Designing a minibinder against PilT

A tyrosine on a helix of the twitching motility protein PilT, from Clostridia, marks the site considered here, with hydrophobic side chains and charged groups nearby. The binder is a helical miniprotein of 94 residues.

Target sequence: MLHIFCDRKGSGKTKSLIESANKMAINSKGNVVYIDDDNGPIFQLDNKIRFISTEEYDLKDSNHFYGFLCGILSQDYDVSVVYVDGLFNIIERKIDDTAHLFSKIEKLSQKYNVDFYLNINIEKHEVPEFMKKYIA

Starting binder: SELERIADIVFRNGGASDRSYDRLERATSDPEIVLKLAEARLFYYETKAANLLAMAGQSESEEDRRRLLEKREEVLARVARARPRVEAARARVQ

Backbone model:
């Protein structure tokens, strides 16, 4: 399933996402992947978690990000959970592109039996309607 | 030790240069750590090559597709160099 966490920048979402990933690394039977646009979290994450920085991939848009996820899952069939922080630092926030991306991620989740957890820096009253069904 | 912790983080999470892996390999005489370093390097490059290919397949721009595939060819050269290092390191553990 695709789950999103929406709150304003500086709300502690990154700390909460790291804590969730560390708990998942203990409880999950599969591999846990953590994706971010910088390396800040690497020393706070459990060493069982696979950290992937997007900085080296020159991602430009949602199509690139989707392909990036496909590449990760195709290389490691034991992935069970994927965490993403900094999505809108990685790609531009465009309503139609993002709605399409989330629909594709949901299909990817069903195909590979992988849960996705995404942090989104957006104030709760600004949350687009299409995102509300993904809010954890 | 702190060096072993840093090496383990790098191995399991990927994302270091050839220089970083070479430096860590020279900092240890433990063949099991050398094997873990070699395996992490190979996995990192194999994954990077797969990601670049999939990104190119999703790209709408021919210029972006060509750029990503050229970057992938560079990474595949690193895979080819990394694979025999894993084999050599594995033999030393056994």
């Amino acid at each position: 399933m695709l789950h999103i966490f929406c709150d304003r920048k500086g709300s502690g979402k990154t700390k909460s996402l790291i804590e969730s990933a560390n708990k998942m690394a203990i409880n999950s039977k599969g591999n846990v992947v953590y994706i971010d646009d910088d390396n800040g979290p690497i020393f706070q994450l459990d060493n069982k978690i696979r950290f992937i920085s997007t900085e080296e991939y020159d991602l430009k848009d949602s199509n690139h990000f989707y392909g990036f996820l496909c590449g990760i899952l195709s290389q490691d069939y034991d992935v069970s959970v994927v965490y993403v922080d900094g999505l809108f630092n990685i790609i531009e926030r465009k309503i139609d592109d993002t709605a399409h991306l989330f629909s594709k991620i949901e299909k990817l989740s069903q195909k590979y039996n992988v849960d996705f957890y995404l942090n989104i820096n957006i104030e709760k009253h600004e949350v687009p309607e299409f995102m509300k069904k993904y809010i954890a | 030790s702190e060096l072993e912790r840093i090496a383990d983080i790098v191995f399991r999470n990927g994302g270091a240069s050839d220089r970083s892996y070479d430096r860590l390999e020279r900092a240890t005489s433990d063949p099991e750590i050398v094997l873990k370093l070699a395996e992490a390097r190979l996995f990192y490059y194999e994954t990077k090559a797969a990601n670049l290919l999939a990104m190119a397949g999703q790209s709408e721009s021919e210029e972006d597709r060509r750029r990503l595939l050229e970057k992938r060819e560079e990474v595949l050269a690193r895979v080819a160099r990394a694979r025999p290092r894993v084999e050599a390191a594995r033999a030393r553990v056994q």

Every structure and outcome here is a computer prediction, and none has been tested in the laboratory. At the start, the binder's third helix lies across that tyrosine, target Tyr57, and the target helix running from Asn63 to Gln75. Its first helix meets target Ile42, Phe43 and Asn47, while its fourth reaches target Asp58 and Lys60. All mutations are in the binder, and each variant is compared with the reference, meaning the best design so far.

What does T47L/L68H do to the starting design?

Result: Predicted binding is reduced. Binder Thr47, on helix 3, hydrogen bonds to target Arg50, whereas leucine cannot and rests against target Gln75. Binder position 68, on helix 4, only grazes the target with either side chain, and binder Met55 loses contact with target His64. The missing hydrogen bond may contribute, but the two mutations cannot be separated.

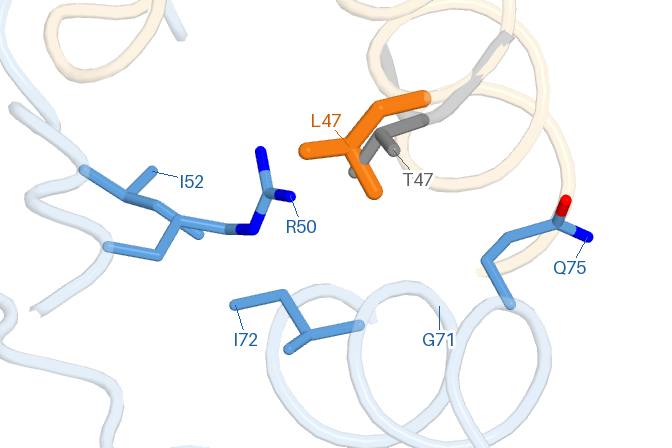
T47L near target Arg50 and Gln75, with the old side chain gray, the new one orange and target residues blue. In every panel, a dashed line is a polar contact in that particular model; only those that persist from model to model count as bonds in the text.

How does T47R/R67M fare?

Result: The variant is far less likely to bind, by the model, and has no reliable bound arrangement. It gives up the threonine that bonds to target Arg50 and the helix 4 arginine that forms a salt bridge with target Asp58. Placing a new positive charge near Arg50 could add repulsion.

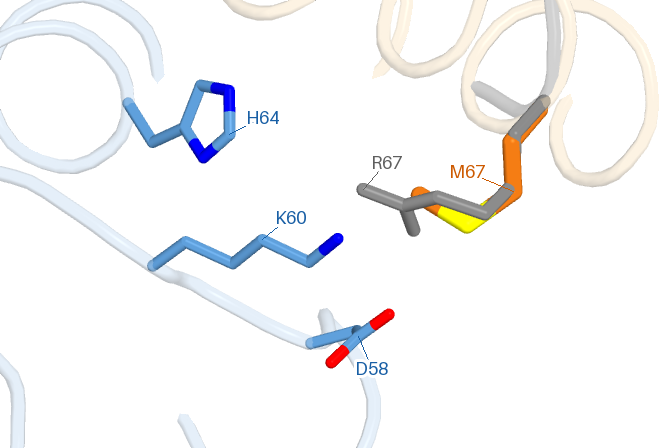
R67M laid onto the reference pose, with target Asp58, Lys60 and His64.

What follows from E46N/D64L?

Result: The modelled interaction gets much weaker, leaving the binder's placement uncertain. In the reference, binder Glu46 only brushes target Gln75, while binder Asp64 forms a salt bridge with target Lys60. Leucine cannot pair with that charge, a plausible cause, although neither mutation is tested alone.

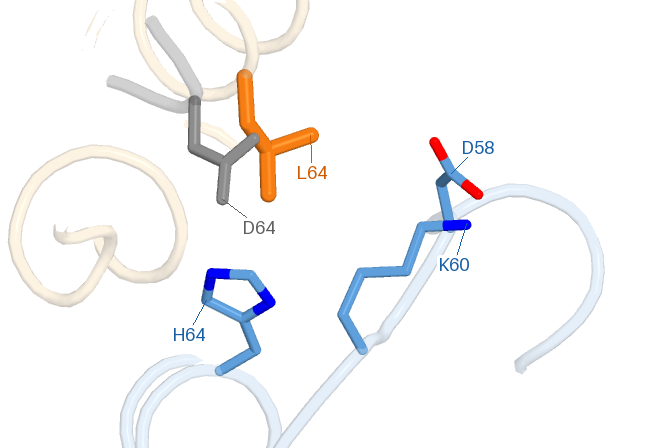
D64L with target Asp58, Lys60 and His64.

What happens with D8F/R12S, both on helix 1?

Result: Predicted binding is essentially unchanged, and the reference stays. Binder Arg12 lies against target Asn47, whereas the short serine just skims target Ile42. Binder position 8 hardly reaches Asn47 as either aspartate or phenylalanine, so the new ring finds little to cover.

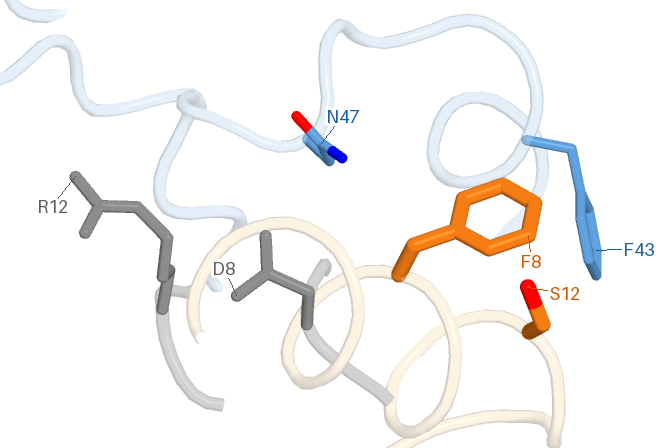
D8F/R12S near target Phe43 and Asn47, with the old binder laid onto the new pose.

How does helix 3 respond to F43Y/M55Y?

Result: The pair is predicted to be severely damaging, and no dependable complex emerges. Binder Phe43 originally leans on target Arg50, and binder Met55 nestles among target Tyr57, Leu59, His64 and Phe68. A rigid tyrosine may fit that largely hydrophobic pocket poorly, though the hydroxyl added at position 43 could also matter.

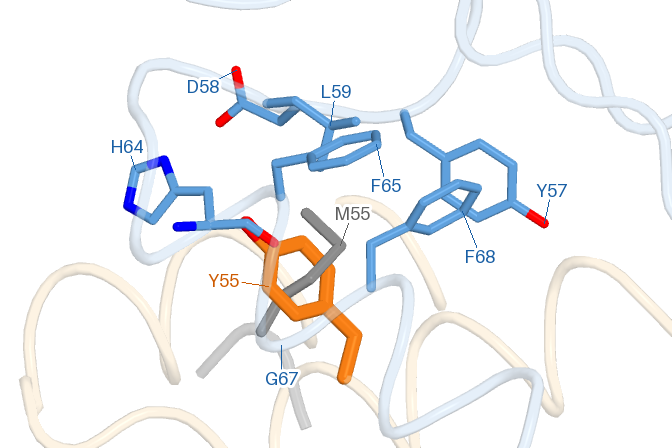
M55Y among target Tyr57, Leu59, His64 and Phe68.

What is the effect of K48D/Q58T, on the same helix?

Result: Predicted binding is greatly reduced, with no trustworthy geometry to inspect. In the reference, binder Lys48 forms a salt bridge with target Glu56 and lies along Tyr57, while binder Gln58 contacts target Asn63 and Tyr66. Aspartate would face a like charge, and threonine has less reach than glutamine, so either could be responsible.

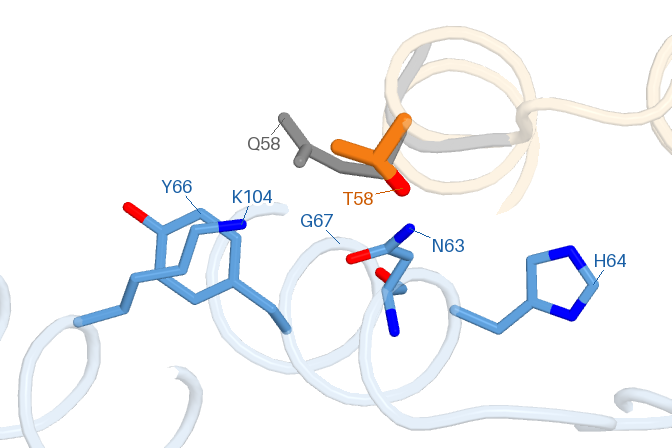
Q58T laid onto the reference pose, with target Asn63, Tyr66 and Gly67.

What about N13F/G14P, in the loop after helix 1?

Result: The pair is predicted to be tolerated, without a gain, and is not kept. Both original residues sit at the fringe of the interface near target Phe51. The new phenylalanine meets target Phe43 and the proline lightly touches target Asn39 and Glu56, but the added aromatic contact brings no net benefit.

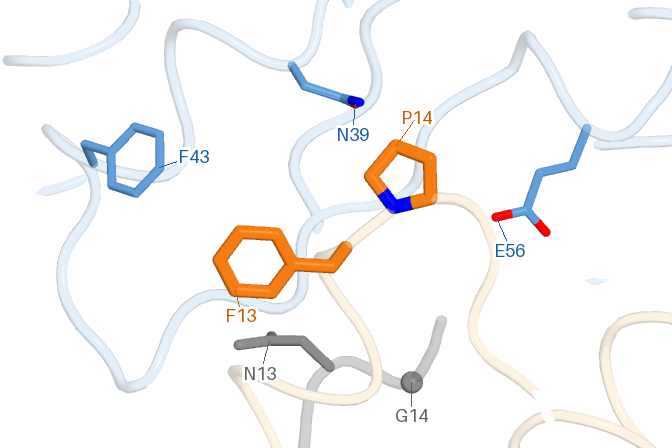
N13F/G14P near target Asn39, Phe43 and Glu56, with the old binder laid onto the new pose.

What does M55L do alone?

Result: By the model, this variant is much less likely to bind, and it cannot be placed with confidence. Leucine is hydrophobic like methionine, but shorter and branched. The pocket formed by target Tyr57, Leu59, His64 and Phe68 therefore seems to favor methionine's length and flexibility, at least in this reference.

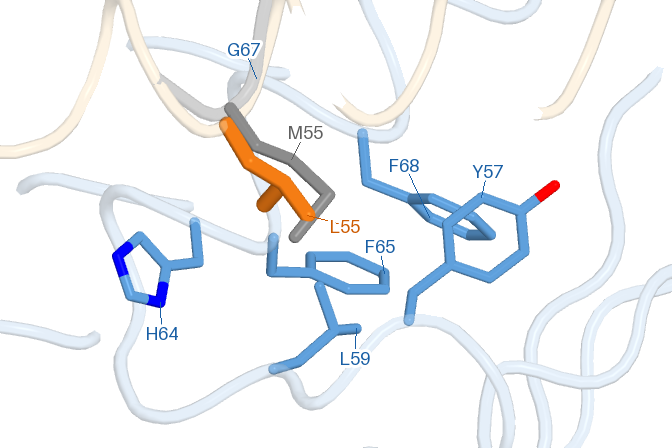
M55L laid onto the reference pose, with target Tyr57, Leu59, His64 and Phe68.

How does Y44N/A54G, on helix 3, compare?

Result: Predicted binding is greatly improved, and this variant becomes the reference. Binder Tyr44 hydrogen bonds to target Glu56, whereas asparagine only skims target Arg50. Binder Ala54 presses on target Gly67, which glycine scarcely touches. Elsewhere, binder Arg12, Thr47 and Ala50 gain packing against target Ile49, Arg50 and Gly71, respectively. Smaller side chains may let the helix settle better, but neither mutation can take the credit alone.

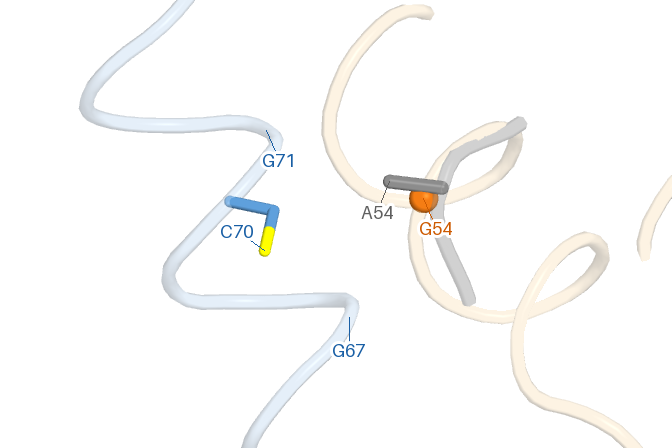
A54G with target Gly67, Cys70 and Gly71.

What comes of I9M/N13Q?

Result: The modelled interaction stays about as strong, and the reference is retained. Binder Ile9 covers target Ile42 and Phe43, and binder Asn13 now also meets Ile42. Neither replacement holds a consistent contact, suggesting that this patch is not essential.

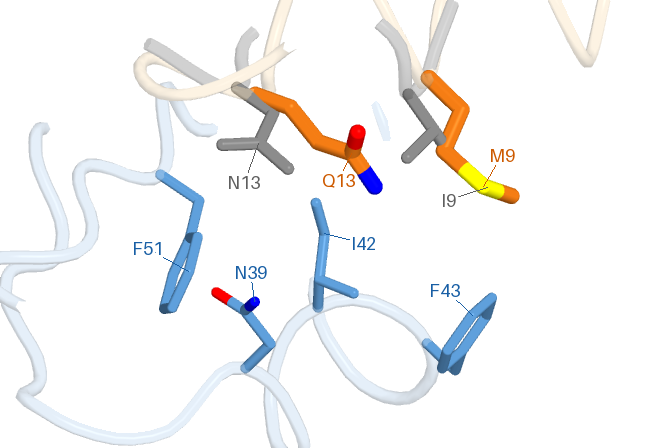
I9M/N13Q with target Asn39, Ile42, Phe43 and Phe51.

What does E60R do in the loop after helix 3?

Result: The charge reversal is predicted to be tolerated, but it is not carried forward. Glutamate hydrogen bonds to target Asn63, while arginine forms a salt bridge with target Asp97. One polar contact appears to stand in for the other.

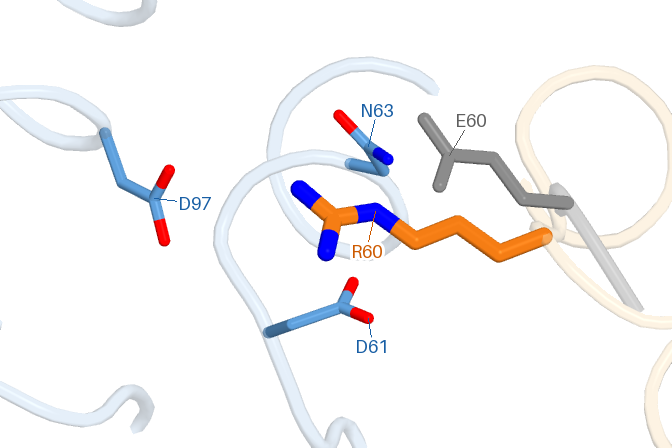
E60R with target Asp61, Asn63 and Asp97.

How does Q58L fare at the end of helix 3?

Result: The modelled interaction gets weaker. Glutamine and leucine both lie against target Asn63, Tyr66 and Gly67, so the contacts do not explain the difference. An amide may simply suit this partly polar surface better.

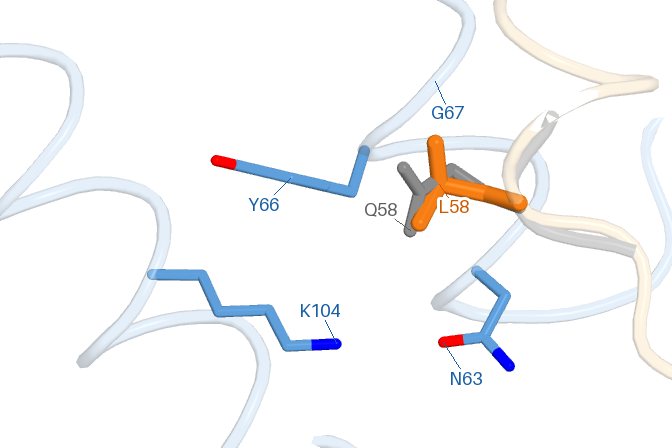
Q58L with target Asn63, Tyr66, Gly67 and Lys104.

What happens with N51I, in the middle of helix 3?

Result: The mutation is predicted to be advantageous and joins the reference. Binder Asn51 hydrogen bonds to target Tyr57 and the backbone of Ile72, while touching Phe68 and Gly71. Isoleucine gives up those bonds and fits against target Tyr57, Phe68 and Ile72. Nonpolar packing seems worth more in these hydrophobic surroundings, even though binder Arg67 also loses its salt bridge to target Asp58.

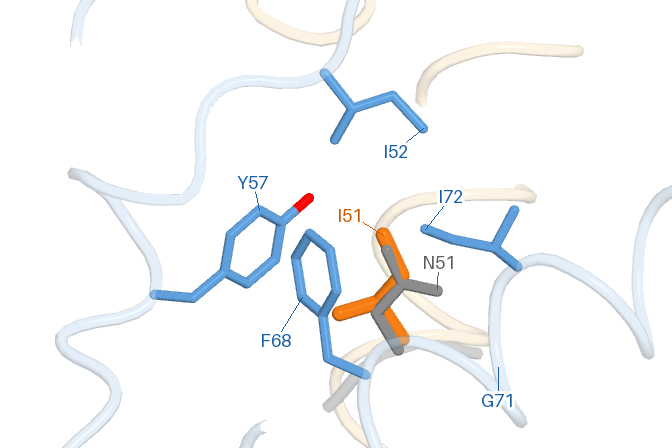
N51I among target Tyr57, Phe68, Gly71 and Ile72.

What is the effect of R12Y/M55L?

Result: Predicted binding is reduced. Binder Arg12 by now hydrogen bonds to the backbone of target Ile42, Leu45 and Asp46. Tyrosine loses those bonds and lies along target Asn47 through Arg50, keeping the main-chain bond to Phe51. Binder Leu55 touches the same pocket residues as methionine. Its earlier result makes it a suspect, but either mutation could contribute.

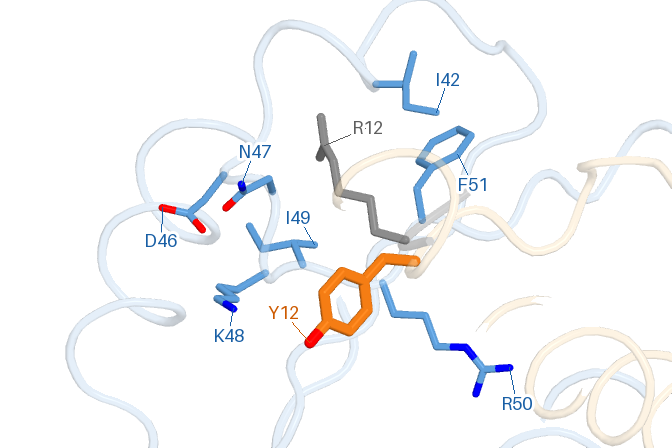
R12Y with target Ile42 and the stretch from Asp46 to Phe51.

And what of R12K/A50Y?

Result: The model finds this variant about as likely to bind, so the reference stands. Lysine preserves the bonds to the backbone of target Ile42 and Leu45, though not Asp46. On helix 3, binder Tyr50 extends alanine's contact with target Gly71 to Ser74 and Gln75. Gains and losses may balance, since binder Gly14 drops its main-chain bond to target Phe51.

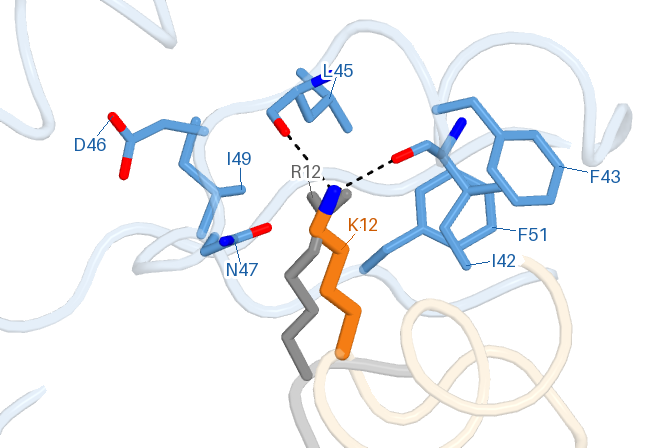
R12K with target Ile42, Leu45, Asp46, Asn47 and Phe51.

What does D8A do on helix 1?

Result: Predicted binding is about the same, and the mutation is left behind. Aspartate hardly reaches target Asn47, whereas alanine rests on target Phe43, as binder Arg5 now does too. The main-chain bond between binder Gly14 and target Phe51 is again lost, perhaps offsetting the extra packing.

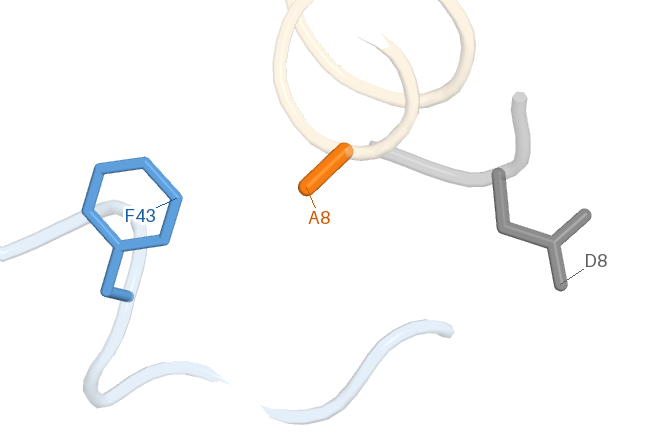
D8A near target Phe43, with the old binder laid onto the new pose.

How does E46Q, on helix 3, compare?

Result: The modelled interaction is effectively unchanged, and the reference remains. Both side chains make only glancing contact with target Gln75, so the negative charge here appears to matter little.

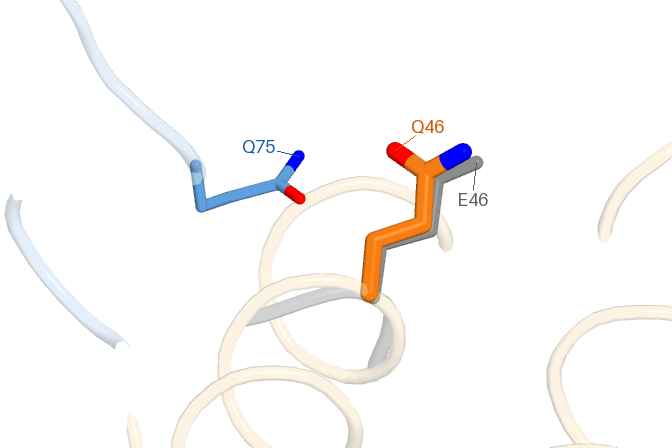
E46Q beside target Gln75.

What follows from G14L/G57A?

Result: The modelled interaction gets stronger, and both mutations enter the reference. Binder Leu14 keeps the loop's main-chain bond to target Phe51 and adds packing against Arg50 and Ile52. Binder Ile51 gains contact with target Gly71, while binder Asn44 and Thr47 lose hydrogen bonds to Arg50. Binder position 57 has no lasting target contact either way. The leucine offers the more visible explanation, but alanine could help by stabilizing helix 3.

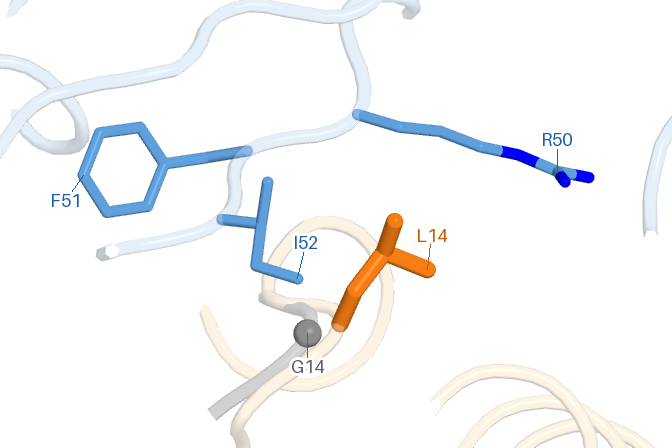
G14L with target Arg50, Phe51 and Ile52.

What happens with R12E/F43D?

Result: The pair is predicted to be damaging. Glutamate loses arginine's hydrogen bonds to the backbone of target Ile42 and Leu45, as expected of a side chain that cannot donate to carbonyl oxygens. Binder position 43 trades packing on target Gln75 and Asp76 for a salt bridge with Arg50. Binder Asn44 and Thr47 regain their bonds to that arginine while binder Leu14 loses contact with it, and the new polar contacts apparently do not make up for the losses.

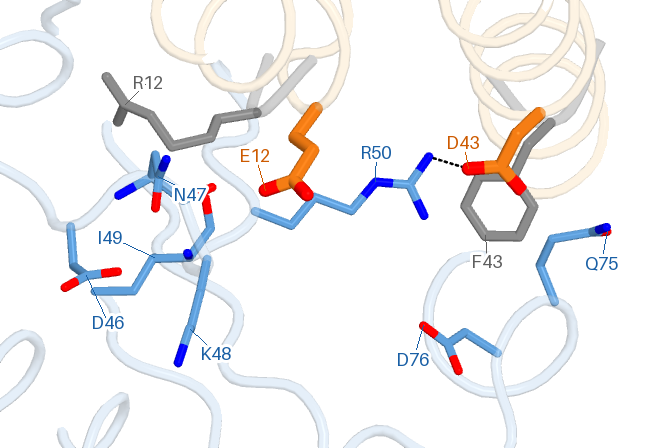
R12E/F43D with target Asn47, Arg50, Gln75 and Asp76.

The best design overall carries G14L/Y44N/N51I/A54G/G57A. Its predicted binding is greatly improved over the start, and its interface is modelled with confidence.

Final binder: SELERIADIVFRNLGASDRSYDRLERATSDPEIVLKLAEARLFNYETKAAILLGMAAQSESEEDRRRLLEKREEVLARVARARPRVEAARARVQ

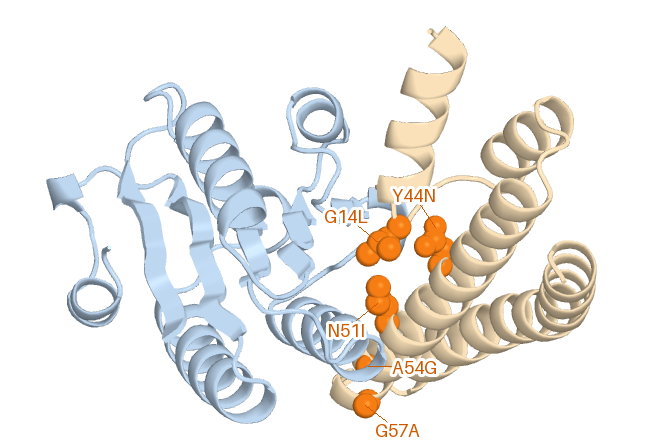
The final complex, with the target pale blue, the binder pale orange and side chains that differ from the start as orange spheres.

The predictions favor a helix laid across target Tyr57, Phe68 and Ile72, presenting a hydrophobic isoleucine at binder position 51 and a flexible methionine at 55. They also favor glycine at 54, facing target Gly67, together with asparagine at 44, and leucine at 14, against target Arg50 and Ile52, together with alanine at 57. Each of those combinations is supported only as a pair.

Around this core, the favored design keeps binder Lys48 opposite target Glu56, a polar Gln58 against target Asn63 and Tyr66, and a long positive side chain at binder position 12 to bond with the target backbone, although serine there is tolerated in the starting design. Binder positions 8, 9, 13, 50 and 60 appear more permissive, and 46 accepts glutamine.

The clearest things to avoid, by the model, are leucine at binder position 55 or 58. Paired mutations also caution against tyrosine at 55, acidic residues at 12, 43 or 48, and replacing Thr47, Asp64 or Arg67. Overall, the predictions favor a close nonpolar fit at the center, even at the cost of hydrogen bonds, with matching polar groups around the rim.